The site addressed on this phosphohydrolase from Marinitoga is a largely hydrophobic helical surface bordered by charged and amide side chains. A binder must cover exposed leucine, isoleucine and phenylalanine residues while leaving the polar groups beside them either paired or solvated.

Target sequence: MGDISLFLGKQIELDELKLKGLYYGAKIHDLGKIFIPENILLKKGPLNENEWKIIKKHTKFGLILLNNINIFPFSNAGKIIISHHENWDGSGYPYGLSKDEIPIEGRIVAIVDTLIALMSKKVYRNAYSFEEAVEIIKSDSGKRFDPDLIDIFIKNKITIKKIINKNIESNN

Starting minibinder, 83 residues: SEEMKRELRRKFRNMKKVVAENLDEVVANPKEEEVDESMTPEQLSKQMFREQYIAQGLDADPKKVEKLFNKKLDMALQVLLNA

Folding the sequences together gives this model.
Amino acid sequence: MGDISLFLGKQIELDELKLKGLYYGAKIHDLGKIFIPENILLKKGPLNENEWKIIKKHTKFGLILLNNINIFPFSNAGKIIISHHENWDGSGYPYGLSKDEIPIEGRIVAIVDTLIALMSKKVYRNAYSFEEAVEIIKSDSGKRFDPDLIDIFIKNKITIKKIINKNIESNN
Amino acid sequence: SEEMKRELRRKFRNMKKVVAENLDEVVANPKEEEVDESMTPEQLSKQMFREQYIAQGLDADPKKVEKLFNKKLDMALQVLLNA
């Protein structure tokens, strides 16, 4: 997660402060989910409107927690925490930000988070291959994802696959 | 760094303390509040606990819910320490 996000940030020439925030923010982006009640977080069925509202709070929990801790490098991760579920077309949460309103770091992590999630086994489906996940992500260009970032993601997919494979080997 | 880790542990201990000191207040007034960026660490701690208590049921044992919440704080601390 962090390594792929860092690589993409470098491709668009983010400065070192932004790159550090991106790396650590990507690693801890779902920190606030720990505080969502387990009967909602782990529910194996459709969420009702109230349950969905509660799950969406994890981004705000994470942001406020990190802002109040205010310890480098986590103090620069807040942009990612609050924005990584915003969608390019404005259909996301918590604020419904669109396009350039979404911090670039959040736009990067949205792509990388989706890639890792698609390649992970779920209760209701098997993991997608890297190639399958890339096609799914590409199909959402201009909808969920920043189309310029998708072009960079696709251009560099071989290197990204290598990063993923290196991380799997390290975890084994 | 070791200084950063000590400060993280200190902040999480304080959050546990705030919940313990305000347990009766939170249980007596279980109101879901909007989470916003102006919240203090104390307000955030109380709100996160309040949501756990509501989810367990208003007749739940507050001490058991506090124990569960403290485990979640420990998990969050470990995530930050290992990042």
């Amino acid at each position: 997660m962090g390594d792929i996000s860092l690589f993409l940030g470098k491709q668009i020439e983010l400065d070192e402060l932004k790159l550090k925030g991106l790396y650590y923010g990507a690693k801890i982006h779902d920190l606030g989910k720990i505080f969502i009640p387990e009967n909602i977080l782990l529910k194996k069925g459709p969420l009702n409107e109230n349950e969905w509202k509660i799950i969406k709070k994890h981004t705000k929990f994470g942001l406020i927690l990190l802002n109040n801790i205010n310890i480098f490098p986590f103090s620069n991760a807040g942009k990612i925490i609050i924005s990584h579920h915003e969608n390019w077309d404005g259909s996301g949460y918590p604020y419904g930000l669109s396009k350039d309103e979404i911090p670039i770091e959040g736009r990067i992590v949205a792509i990388v988070d989706t890639l890792i999630a698609l390649m992970s086994k779920k209760v209701y489906r098997n993991a997608y291959s890297f190639e399958e996940a890339v096609e799914i992500i590409k199909s959402d260009s201009g909808k969920r994802f920043d189309p310029d970032l998708i072009d960079i993601f696709i251009k560099n997919k071989i290197t990204i696959k290598k990063i993923i494979n290196k991380n799997i080997e390290s975890n084994n | 760094s070791e200084e950063m880790k000590r400060e993280l542990r200190r902040k999480f201990r304080n959050m546990k303390k705030v919940v313990a000191e305000n347990l009766d207040e939170v249980v007596a007034n279980p109101k879901e509040e909007e989470v916003d960026e102006s919240m203090t660490p104390e307000q955030l701690s109380k709100q996160m606990f309040r949501e756990q208590y509501i989810a367990q049921g208003l007749d739940a044992d507050p001490k058991k819910v506090e124990k569960l919440f403290n485990k979640k704080l420990d998990m969050a601390l470990q995530v930050l320490l290992n990042a």

All structures and effects on binding are computed, by predicting each complex and scoring its interface, rather than measured.

In the starting design, binder helix 1 lies against target Leu65, Ile69 and Ile71. Helix 2 crosses target Phe35, Phe61 and Ile64, and helix 3 covers target Ile28, Leu31, Ile34, Phe35 and Phe74. From a binder loop, Glu32 and Glu34 form salt bridges with target Lys57 and Lys60, respectively. Every substitution is in the binder, and each variant is made from and compared with the incumbent, the best design so far.

Glu51Phe with Leu80Met leaves predicted affinity essentially unchanged, and the starting design is retained. In helix 2, Phe51 gives up a salt bridge with target Lys57 but keeps contact with Phe61 and reaches Ile64. In helix 3, Met80 still meets target Leu31 and Phe74, exchanging Ile28 for Ile69. The new nonpolar contacts may offset the lost charge pair.

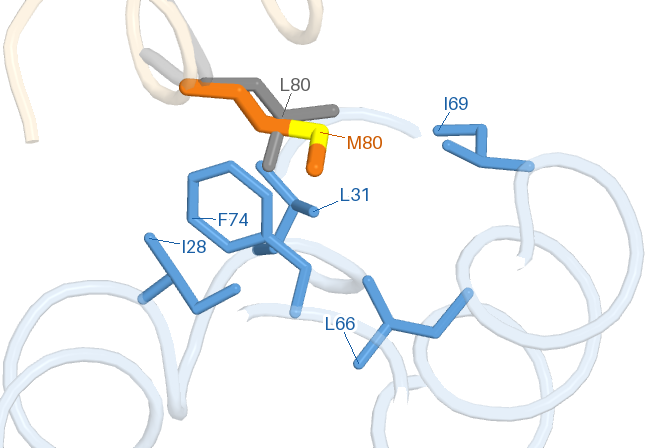
Leu80Met is shown with target Ile28, Leu31, Leu66, Ile69 and Phe74, the old side chain in gray, the new in orange and the target residues in blue. Here and below, any dashes link polar atoms that lie close in one sampled model; the description keeps to bonds found in a majority of the models.

Glu34Gln with Leu80Gln is expected to reduce affinity greatly and is discarded. The binder can no longer be placed reliably. The substitutions remove the charge that pairs with target Lys60 and put an amide where leucine meets target Ile28, Leu31 and Phe74. Either could be costly, and this variant alone cannot separate them.

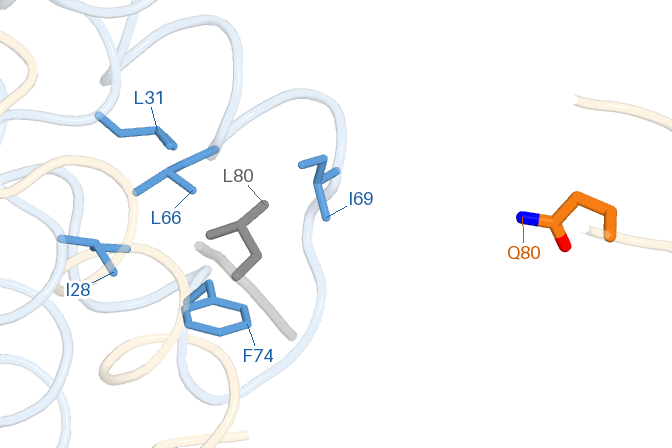
Leu80Gln is superimposed on the incumbent's pose beside target Ile28, Leu31 and Phe74.

The combination of Leu8Glu, Glu32Ile and Gln52Ile is inferior by the score. Its binding geometry is uncertain, so only the old contacts offer an explanation. A carboxylate replaces the helix 1 leucine lying against target Ile69 and Ile71, while the isoleucines can supply neither the salt bridge from Glu32 to target Lys57 nor the hydrogen bond from Gln52 to the backbone of target Phe35.

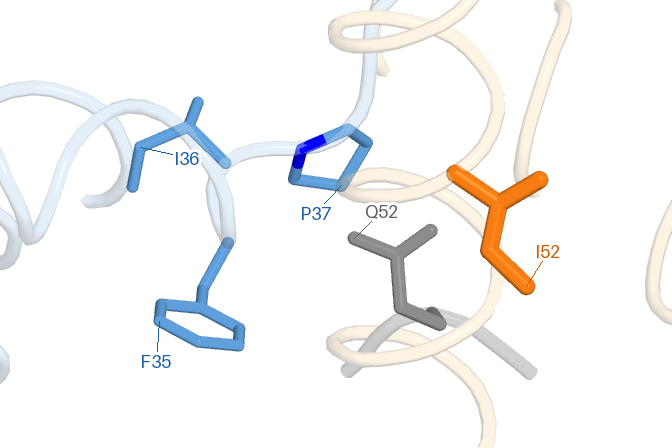
Gln52Ile is overlaid on the incumbent's pose near target Phe35, Ile36 and Pro37.

Lys11Tyr, Glu32Gln and Leu73Phe together score on a par with the incumbent and are not adopted. In helix 1, Lys11 hydrogen bonds to the target backbone at Asn68 and Ile69; Tyr11 bonds at Leu65 instead and rests against all three. Phe73 meets target Phe35 as the leucine does. Gln32 loses the salt bridge with target Lys57, suggesting that this pair is dispensable.

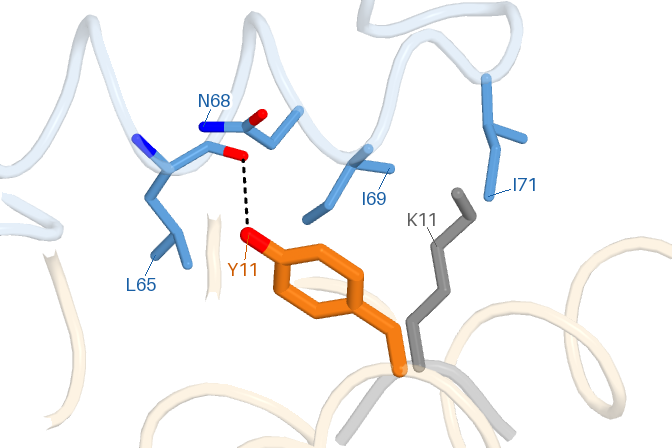
Lys11Tyr appears with target Leu65, Asn68, Ile69 and Ile71.

For Glu34Gln with Lys72Gln, no appreciable change in affinity is expected, and the incumbent stands. Gln72 in helix 3 preserves the lysine's contacts with target Ile34 and Phe35, including a hydrogen bond to the Ile34 backbone. Gln34 releases target Lys60. Its tolerance here points to Leu80Gln as the likelier cause of the earlier large loss.

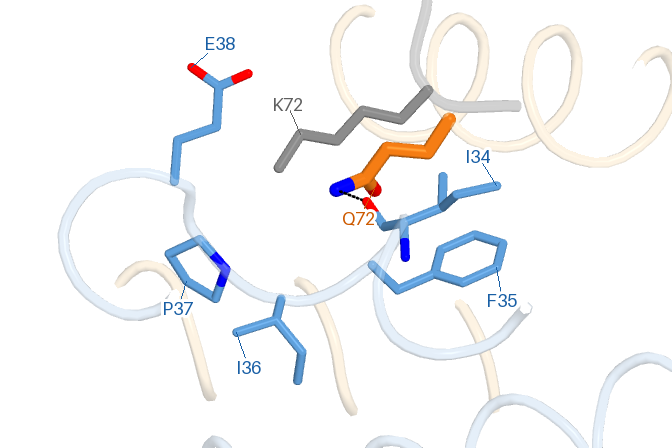
Lys72Gln is drawn beside the target segment from Ile34 to Glu38.

Gln52Phe with Leu58Pro is expected to enhance affinity, and this variant becomes the incumbent. In helix 2, Phe52 trades the hydrogen bond to the target backbone for contact with target Phe35 and Phe61, plausibly forming an aromatic cluster. Loop position 58 has no persistent target contact before or after, although proline may stiffen the turn. Backbone hydrogen bonds also appear from binder Glu33 to target Lys60 and from binder Pro41 to target Asn68. Neither substitution can be credited alone.

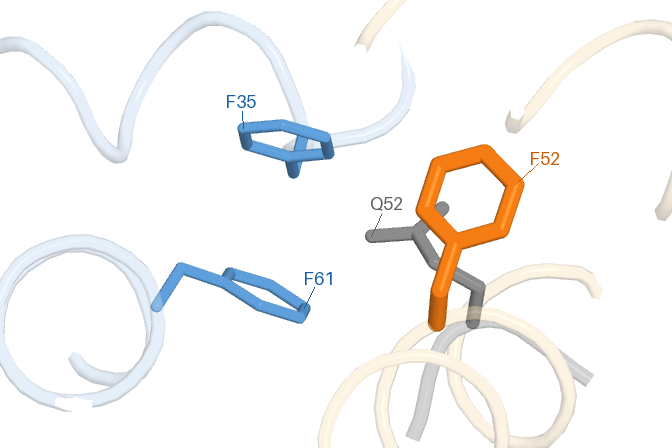
Gln52Phe is shown with target Phe35 and Phe61, the old binder superimposed on the new pose.

A variant carrying Lys11Met, Phe12Val and Ile54Trp is inferior by the score and is set aside. Met11 extends its contacts from target Ile69 to Leu65 and Asn68, but the short Val12 loses the phenylalanine's hold on target Leu65 and Ile69. Binder Leu8 also parts from target Ile71, and Trp54 in helix 2 finds no lasting partner. Looser seating of helix 1 is one possible cause.

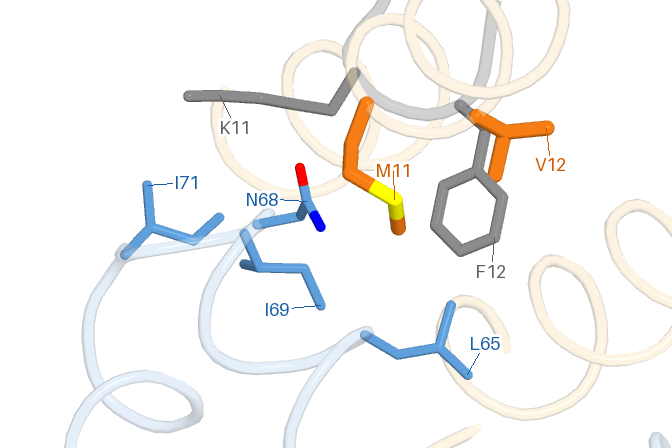
Lys11Met and Phe12Val are displayed with target Leu65, Asn68, Ile69 and Ile71.

With Pro41Leu and Ala76Ser, reduced affinity is expected, so neither is kept. At the start of helix 2, Leu41 touches target Asn68 but lacks the former backbone hydrogen bond. In helix 3, Ser76 adds target Leu31 to the alanine's contact with Phe35, bringing a hydroxyl among nonpolar groups, probably at a desolvation cost. Binder Met48 also loses target Phe61.

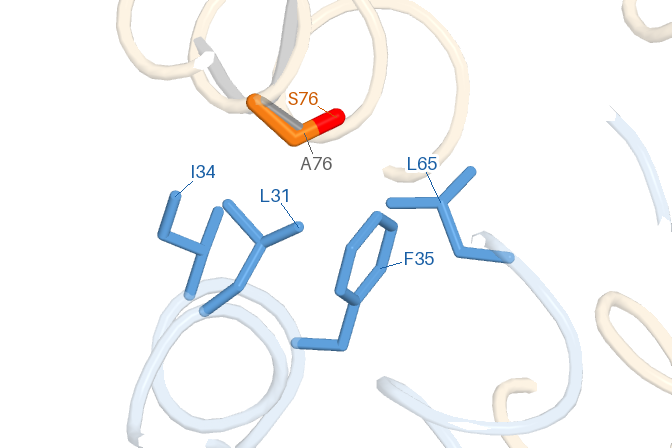
Ala76Ser is seen among target Leu31, Ile34, Phe35 and Leu65.

Leu8Phe with Met15Phe is neutral by the score and is not carried forward. Both lie in helix 1, where Phe8 keeps target Ile69 and Ile71 and gains Phe74, and Phe15 matches the methionine's contacts with target Leu65 and Asn68. This face appears to accept larger hydrophobic groups without net benefit.

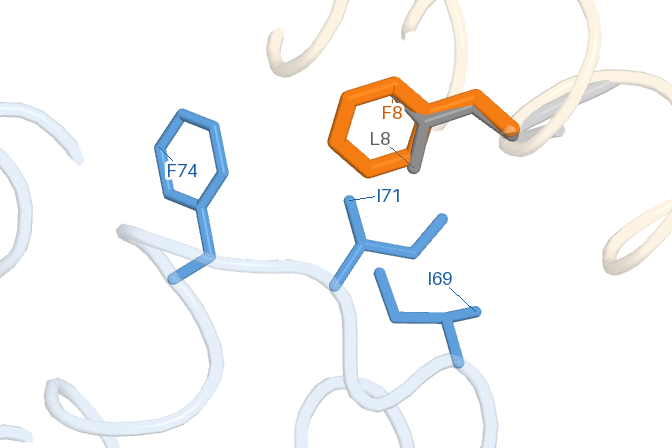
Leu8Phe is shown against target Ile69, Ile71 and Phe74.

Pairing Met15Ser with Lys72Tyr is expected to reduce affinity. Ser15 hydrogen bonds to target Asn68 but no longer covers Leu65. Tyr72 stays against target Ile34 and Phe35 while forfeiting the salt bridge that Lys72 makes with target Glu38 in this incumbent. Since glutamine is tolerated at position 72 in the starting background, lost nonpolar cover may matter more, though the backgrounds differ.

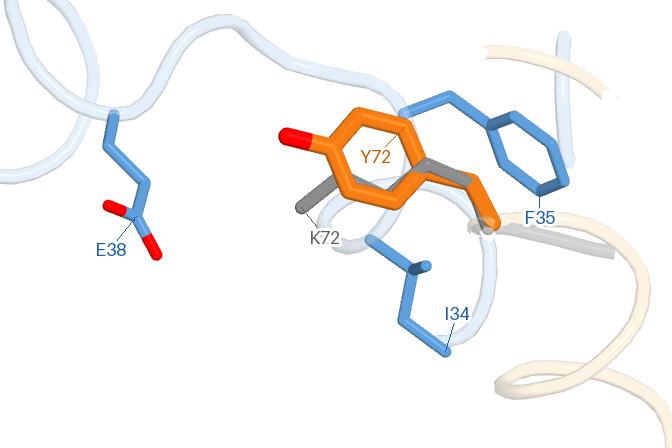
Lys72Tyr appears alongside target Ile34, Phe35 and Glu38.

Arg10Lys, Phe52Tyr and Ala76Val give a variant that is inferior by the score, leaving the incumbent in place. Position 10 in helix 1 stays clear of the target, and Tyr52 retains target Phe35 and Phe61. Val76 touches target Leu31, Ile34 and Leu65 as well as Phe35. These added contacts do not explain the decline; crowding by the branched valine or burial of the tyrosine hydroxyl might.

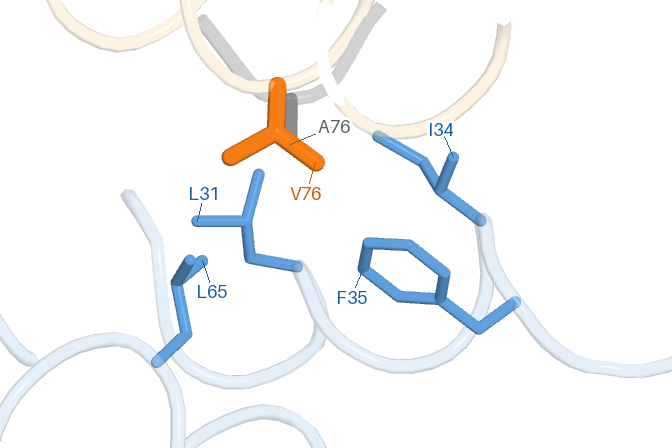
Ala76Val is drawn with target Leu31, Ile34, Phe35 and Leu65.

Glu7Asn, Glu33Asp and Leu80Phe make little difference to predicted affinity and are not retained. Asn7 in helix 1 still meets target Ile71, and Asp33 in the loop keeps the backbone hydrogen bond to target Lys60. Phe80 adds target Leu66 and Ile69 to the leucine's partners. Taken with the methionine and glutamine variants, this suggests that hydrophobicity matters more than shape at position 80.

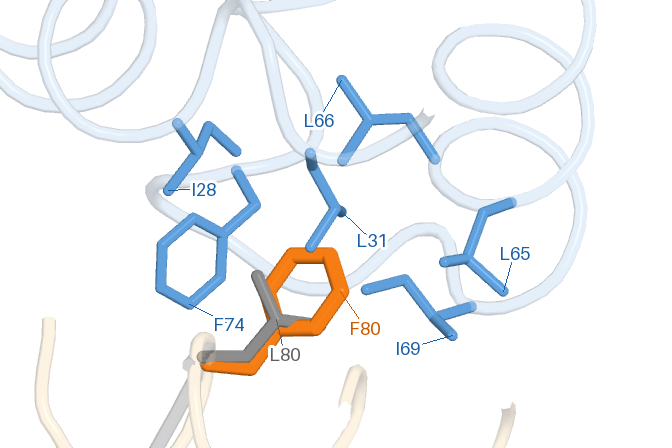
Leu80Phe is shown amid target Ile28, Leu31, Leu65, Leu66, Ile69 and Phe74.

The variant with Glu7Arg, Val26Leu and Ala83Val is superior by the score and replaces the incumbent. At the binder's C terminus, Val83 keeps target Phe74 and reaches Tyr24, which may extend the buried surface. Arg7 lies against target Ile71 as the glutamate does, and position 26 in helix 1 remains outside the interface. Valine makes the visible new contact, but its contribution is not isolated.

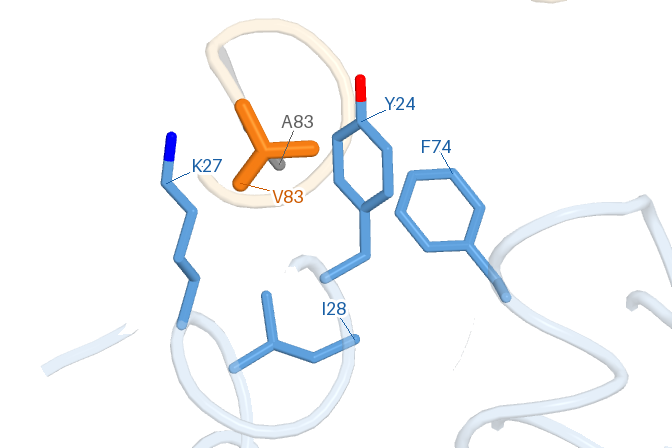
Ala83Val is displayed beside target Tyr24, Lys27, Ile28 and Phe74.

Phe12Ile, Glu51Arg and Leu81Glu are jointly expected to enhance affinity, and all are carried forward. The contacts offer no clear reason. Ile12 only grazes target Leu65 and loses Ile69, so lost contact at this position need not explain the earlier Phe12Val result. Glu81 in helix 3, like the leucine, does not engage the target. Arg51 surrenders salt bridges with target Lys57 and Lys60 and brings positive charge near the latter, while resting on target Phe61 and Ile64. Some compensation may come from binder Glu34, which now pairs with target Lys60 and meets Tyr95.

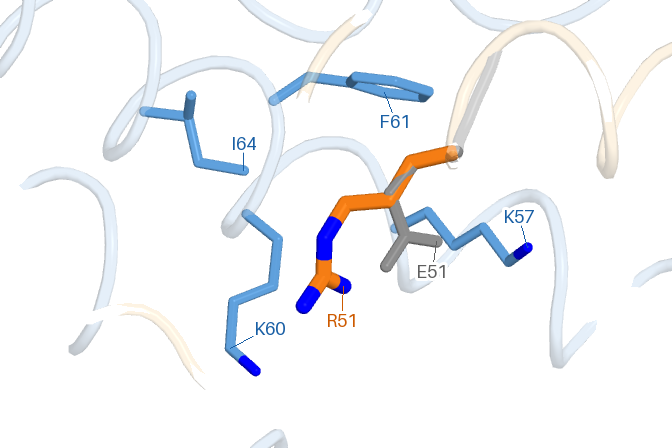
Glu51Arg is seen with target Lys57, Lys60, Phe61 and Ile64.

From Glu34Pro, Met48Gln and Ala76Asp, a large reduction in affinity is expected, and the variant is rejected. No dependable bound arrangement emerges. In the incumbent, Glu34 engages target Lys60 and Tyr95, Met48 in helix 2 spans target Phe35, Phe61, Ile64 and Leu65, and Ala76 abuts target Phe35. An amide and a carboxylate in this nonpolar center are probably costly, and proline may also distort the loop.

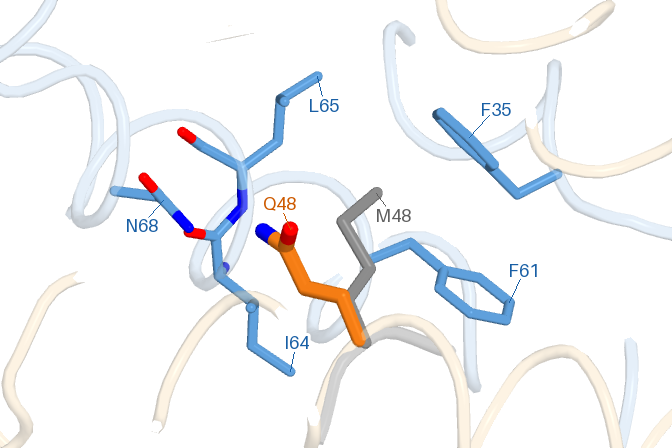
Met48Gln is superimposed on the incumbent's pose with target Phe35, Phe61, Ile64, Leu65 and Asn68.

The best design overall carries Glu7Arg, Phe12Ile, Val26Leu, Glu51Arg, Gln52Phe, Leu58Pro, Leu81Glu and Ala83Val. It is far superior to the start by the score, and its interface is predicted with confidence.

Final sequence: SEEMKRRLRRKIRNMKKVVAENLDELVANPKEEEVDESMTPEQLSKQMFRRFYIAQGPDADPKKVEKLFNKKLDMALQVLENV

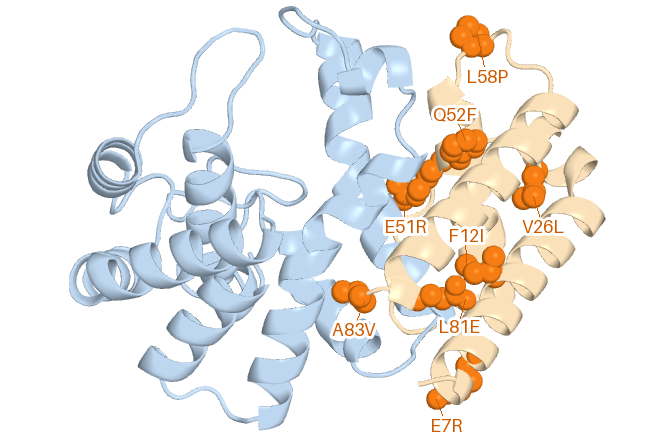
The final complex is shown with the target in pale blue, the binder in pale orange and the side chains that differ from the start as orange spheres.

The predictions favor continuous nonpolar cover of this target. At the center, binder Met48 and Phe52 lie against target Phe35 and Phe61, with binder Phe69, Leu73 and Ala76 also gathered around Phe35. Alanine appears preferable at position 76, since every variant replacing it scores lower, though always with other substitutions present. Binder position 80 suits leucine, methionine or phenylalanine against target Leu31 and Phe74, and valine at 83 extends the cover toward target Tyr24. Binder positions 8 and 15 suit sizeable hydrophobic side chains along target Leu65, Ile69 and Ile71.

At the rim, binder Glu32, Glu34 and Lys72 pair with target Lys57, Lys60 and Glu38, but individual salt bridges seem negotiable. What the predictions most consistently disfavor, on the evidence of combined substitutions, is a polar or charged side chain at binder position 8, 15, 48, 76 or 80.